Q: The target is small ribosomal subunit protein uS15 from Dehalococcoides mccartyi.

Target sequence: MDKQEKSLIINEFKKSENDTGSTEVQVALLTARIHQLTTHMIANKHDFHTKRSLLTLVGRRRRLLSYMRNNNGAGYQELIANLGLRK

Starting nanobody sequence: EVQLVESGGGVVQPGRSLRLSCAASGFIIFLSNVHWVRQAPGKGLEWIGNIDVDENIDYNPSLKSLVTISRDDSTNTLYLQMNSLRAEDTAIYYCARDKRKLSSSGYLYEYVISWGKGTLVTVSS

A: Every structure and outcome here is a computed prediction, and none rests on measurement.

Q: With residues numbered sequentially along each chain, is L31W+K101R likely to make the binder stickier?

A: No, it is predicted to be far less sticky. Binder L31, in CDR1, rests against target I9, T31 and A32, while K101, in CDR3, only grazes target E78. The variant has no reliable docked position. Tryptophan may be too bulky for that site, though this pair alone cannot assign blame.

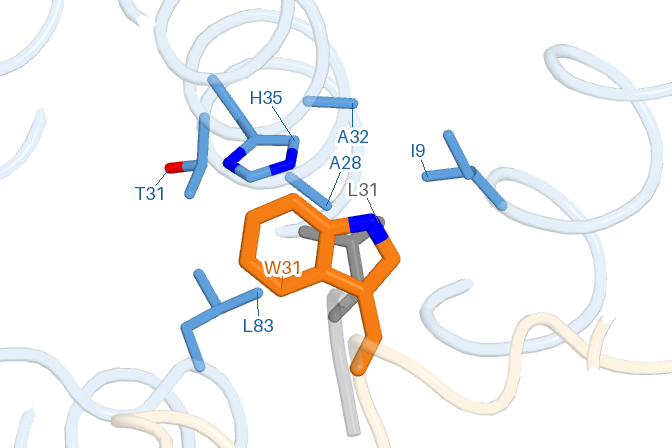
L31W near target I9, T31 and A32, with the old side chain gray, the new one orange and target residues blue. The close-ups each come from a single predicted structure, whose polar contacts are dashed; a bond that most other predictions lack is treated as absent in the text.

Q: What happens to predicted affinity with F30T?

A: It falls. The ring of F30, in CDR1, lies against target A32 and H35, and with threonine no convincing complex emerges. A small, polar side chain probably cannot replace that broad surface.

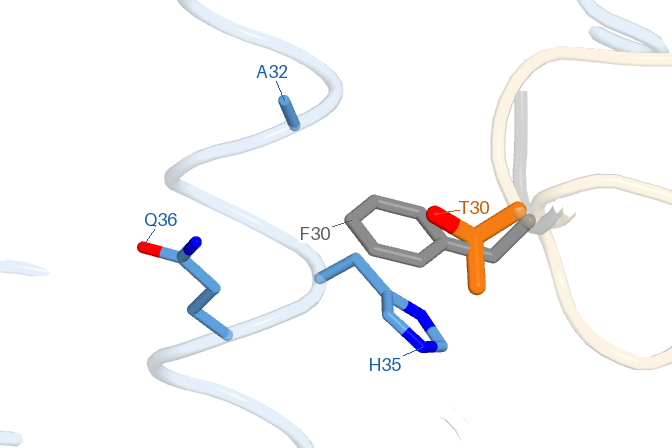
F30T beside target A32, H35 and Q36.

Q: Is the L31I variant expected to bind worse?

A: No, it is predicted to bind better, and it becomes the working design. Isoleucine keeps target I9, T31 and A32 and adds F13, A28 and L83. Branching closer to the backbone seems to suit this largely nonpolar pocket between helices. Binder S32 and N33 also gain hydrogen bonds to target E12 and N82 respectively, and binder V53 shifts from target L83 to T31.

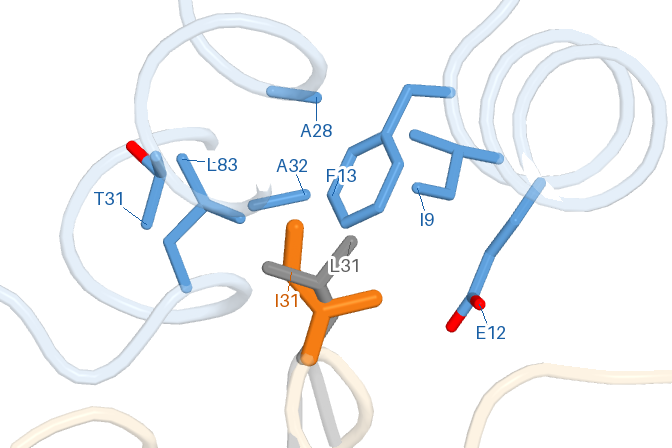
L31I among target I9, F13, A28, T31, A32 and L83.

Q: Can I28V+K101R out-bind the working design?

A: No, the prediction is a tie, so neither mutation is kept. At CDR1 position 28, valine meets target E5, L8 and I9 as isoleucine does, and binder R101 still just brushes target E78. Binder D73 and K99 lose packing against target H35 and E12 respectively, at no evident cost.

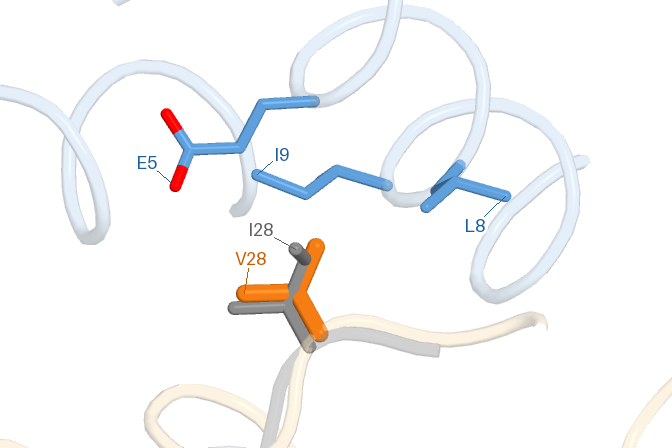
I28V beside target E5, L8 and I9.

Q: Is F30L likely to make the binder stickier?

A: No, it is expected to be less sticky. Binder F30 now covers target A32, H35 and Q36, whereas leucine reaches only H35. Binder I31 also loses target A28, and V53 loses its packing and backbone hydrogen bond with target H35. Being hydrophobic is apparently not enough, and the flat ring may help seat its neighbours.

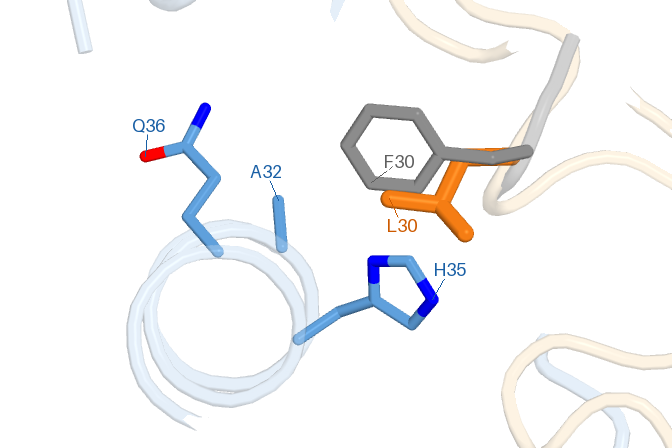
F30L beside target A32, H35 and Q36.

Q: What happens to modelled affinity when D58G is introduced?

A: It drops. D58, in CDR2, only skims target R86, and glycine makes no lasting contact. Elsewhere, binder I31 loses target I9, N33 loses a hydrogen bond to target N82, and V53 slips from target T31 back to L83. Glycine's flexibility may unsettle the binding surface indirectly.

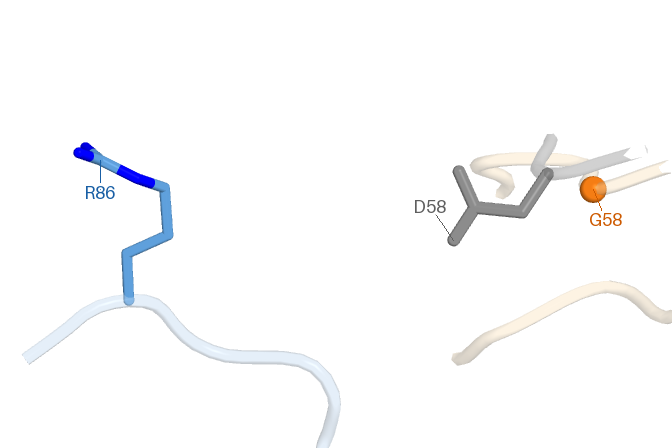
D58G near target R86.

Q: Is K101R alone expected to bind worse?

A: No, predicted binding is about equal, and lysine stays. Either positive side chain hardly reaches target E78, and the only loss is binder K99's packing against target E12. This points to tryptophan as the likely problem in L31W+K101R, and suggests that I28V is roughly neutral.

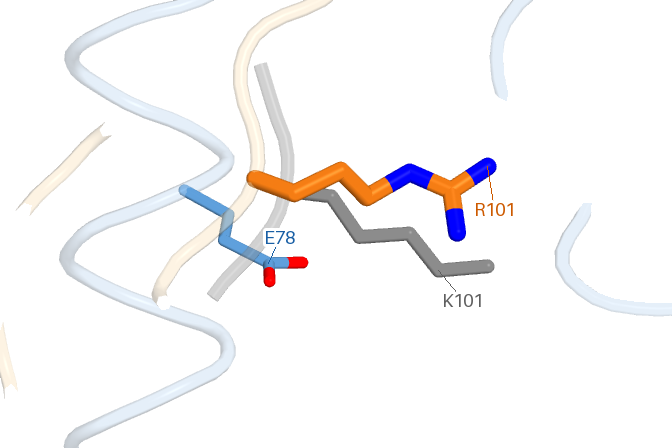
K101R near target E78.

Q: Can the F30Q variant out-bind the working design?

A: No, it is predicted to fall far short. Phenylalanine spans target A32, H35 and Q36, but with glutamine the binder cannot be placed with confidence. A flexible, polar amide seems a poor substitute for a rigid ring against this helix.

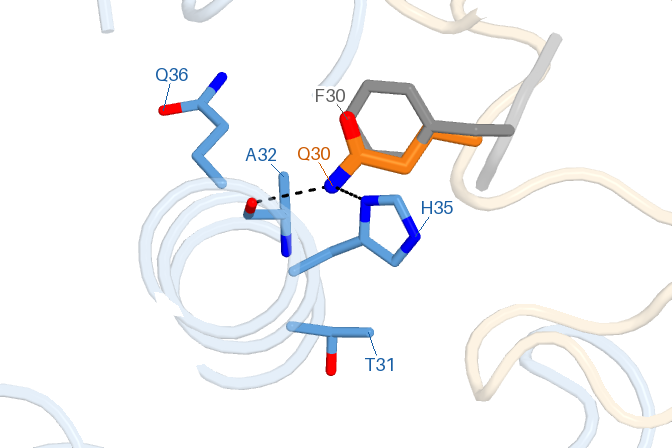
F30Q beside target T31, A32, H35 and Q36.

Q: Is R97H+R100A likely to make the binder stickier?

A: No, it is modelled as much less sticky. In CDR3, R97 forms a salt bridge with target E12, while R100 leans on target A81 and hydrogen-bonds to its backbone. The variant yields no dependable complex. Shorter, mostly uncharged histidine and tiny alanine probably cannot supply those interactions, but their separate costs are unknown.

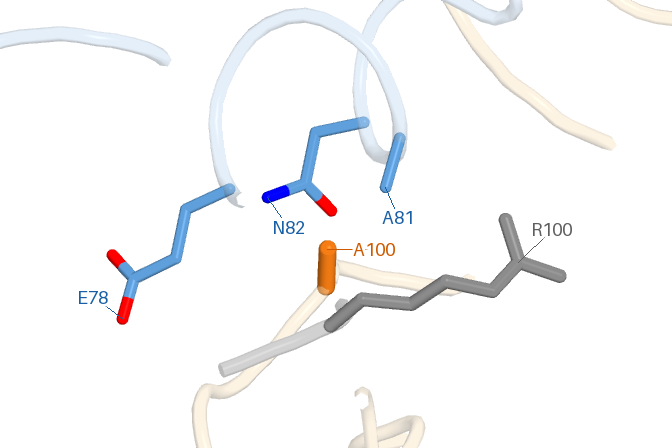
R100A near target E78, A81 and N82, with the variant overlaid on the earlier design's pose.

Q: What does N33I do to predicted affinity?

A: It holds steady, and asparagine stays. N33, in CDR1, touches target N82 and hydrogen-bonds to its side chain and backbone. Isoleucine keeps only the packing, while binder R100 gains packing against the same residue, which may offset the lost bonds.

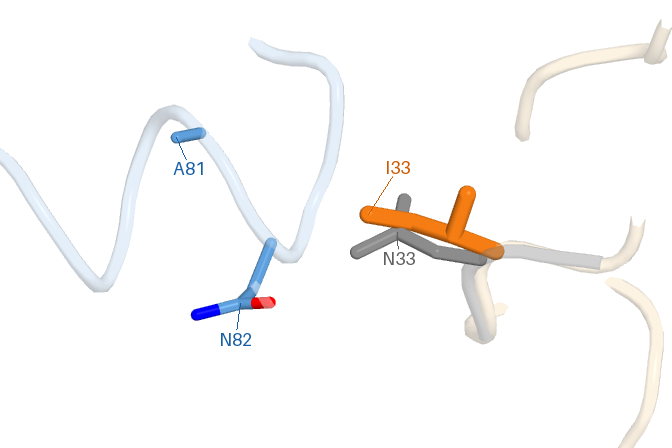
N33I beside target A81 and N82.

Q: Is the V53I variant expected to bind worse?

A: No, predicted binding improves, and V53I joins L31I in the working design. Both side chains at this CDR2 position press against target T31 and H35, with a backbone hydrogen bond to H35. The unchanged contacts do not explain the gain, though the extra carbon may fill the space more snugly.

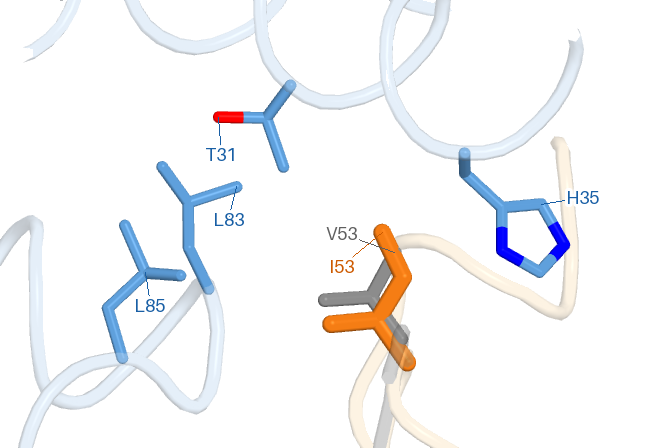
V53I among target T31, H35, L83 and L85.

Q: Can I28L out-bind the working design?

A: No, it falls short in the prediction. Binder I28 here touches target E5 and L8. Leucine adds target I9, but binder I31 loses target A28. Since valine appears tolerated, branching next to the backbone may help position CDR1 over its pocket.

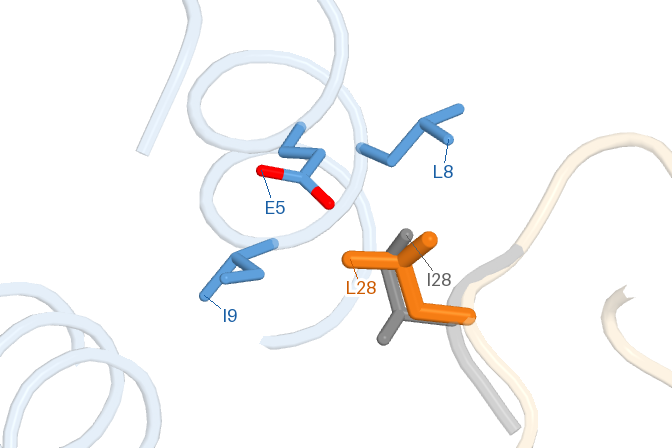
I28L beside target E5, L8 and I9.

Q: Is I31L likely to make the binder stickier?

A: No, it is predicted to be less sticky. Leucine retains target I9, T31, A32 and L83 but gives up F13 and A28. Binder N33 also loses a hydrogen bond to target N82, and K99 its packing against target E12. These side chains are isomers, so shape is the likely difference.

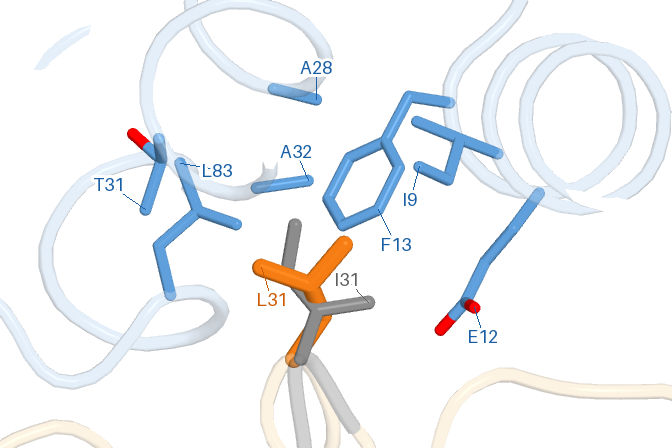
I31L among target I9, F13, A28, T31, A32 and L83.

Q: What happens to computed affinity with R100I?

A: It falls. Isoleucine preserves the packing against target A81 and the bond from the binder's backbone to target N82, but cannot donate arginine's hydrogen bond to the A81 backbone. Binder N33 also loses its bond to the N82 backbone. Arginine's polar tip probably suits the carbonyls exposed near the end of this target helix.

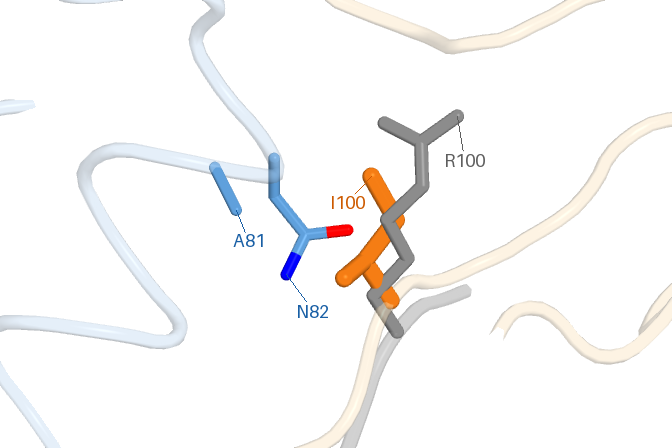
R100I beside target A81 and N82.

Q: Is I31G+I53L expected to bind worse?

A: Yes, far worse by the prediction. Binder I31 fills the pocket around target F13 and A28, and I53 lies against target T31 and H35. The variant has no trustworthy binding position. Glycine would leave the pocket empty, a plausible cause, but leucine's share cannot be separated.

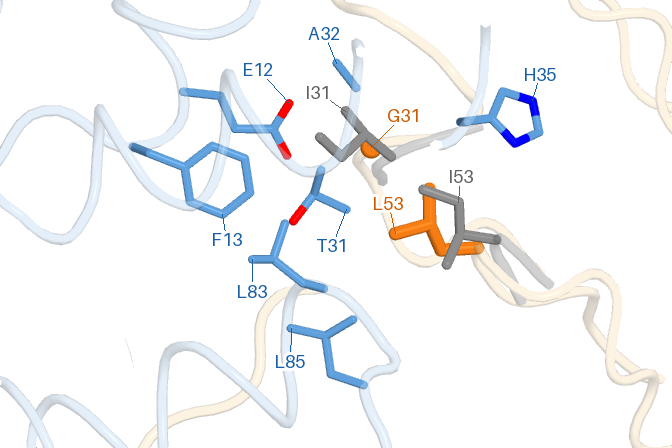
I31G+I53L near target F13, T31, A32, H35 and L83.

Q: Can F30Q+K99N out-bind the working design?

A: No, it is predicted to fall far short. Binder F30 covers target A32 and H35, while K99, in CDR3, holds target E12 through packing, a salt bridge and a hydrogen bond to its backbone. With both replaced, the docking is uncertain. F30Q alone already does great damage, so this says little about K99N.

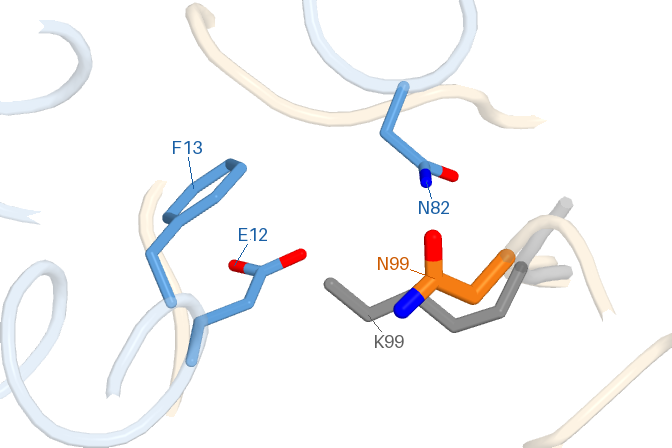
K99N near target E12, F13 and N82, with the variant overlaid on the earlier design's pose.

Q: Is K99R likely to make the binder stickier?

A: No, predicted binding is about unchanged, and lysine stays. Arginine keeps the salt bridge to target E12 without lysine's packing or its bond to that residue's backbone, suggesting that charge matters most here.

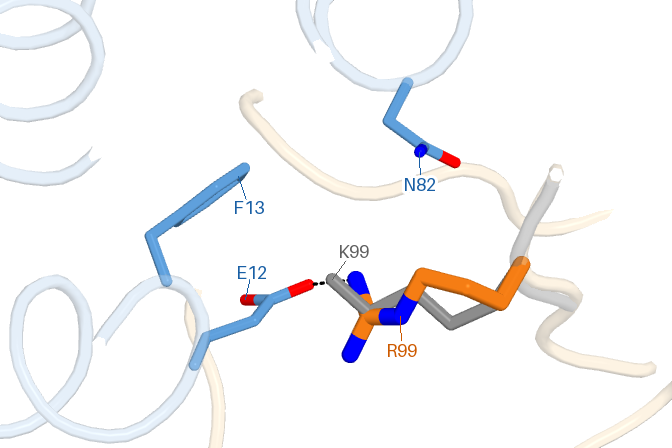
K99R near target E12, F13 and N82.

Q: What happens to predicted affinity when D52Q+D98V is introduced?

A: It rises, and both mutations enter the working design. D52, in CDR2, scarcely meets target G84, and glutamine makes no stable contact. Neither residue at CDR3 position 98 engages the target steadily, so the contacts do not explain the gain. Removing two negative charges might ease repulsion from target glutamates or alter the loops, but neither mutation can be credited alone.

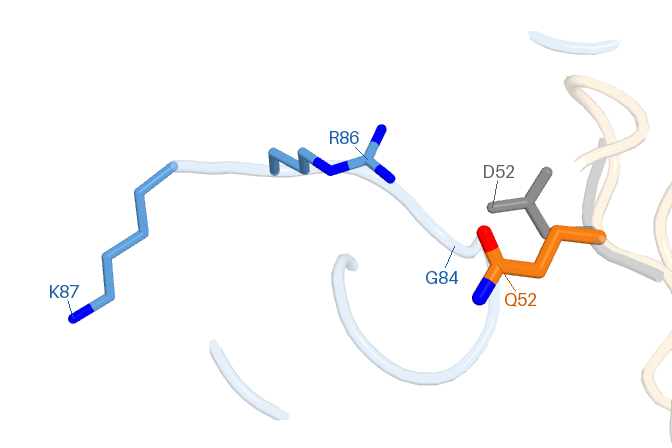
D52Q near target G84, R86 and K87.

Q: Which design comes out best overall?

A: The one carrying L31I+D52Q+V53I+D98V, which has a confidently modelled interface and is predicted to bind far better than the start.

Its sequence: EVQLVESGGGVVQPGRSLRLSCAASGFIIFISNVHWVRQAPGKGLEWIGNIQIDENIDYNPSLKSLVTISRDDSTNTLYLQMNSLRAEDTAIYYCARVKRKLSSSGYLYEYVISWGKGTLVTVSS

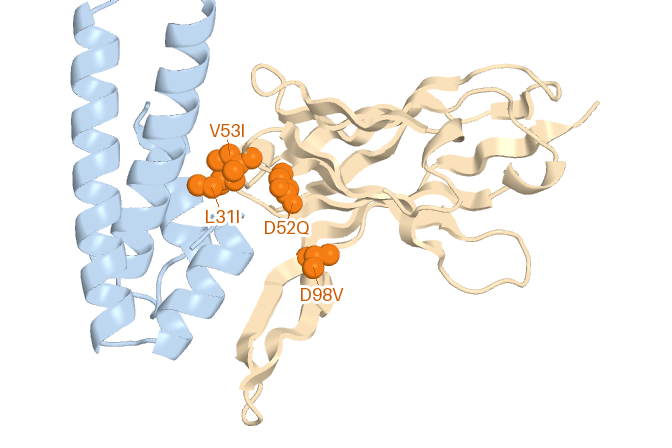
The final complex, with the target pale blue, the binder pale orange and side chains that differ from the start as orange spheres.

Q: What does this target want from a binder?

A: The predictions favor closely fitted nonpolar side chains against its helices. In CDR1, that means isoleucine at 31 in the pocket lined by target I9, F13, A28, T31, A32 and L83, phenylalanine at 30 over target A32, H35 and Q36, and isoleucine or probably valine at 28. In CDR2, they favor isoleucine over valine at 53, against target H35.

Around that core, they favor positive side chains at binder 97 and 99 facing target E12, and arginine at 100 for the backbone of target A81. Binder L102 and L108 also lie along that helix, though no variant tests them. Binder position 33 tolerates isoleucine and 101 arginine, while Q52 and V98 together are preferred over two aspartates.

The predictions argue against leucine at binder 28, 30 or 31, polar replacements for F30, glycine at 58 and isoleucine at 100, and probably against either overfilling or emptying the pocket occupied by I31.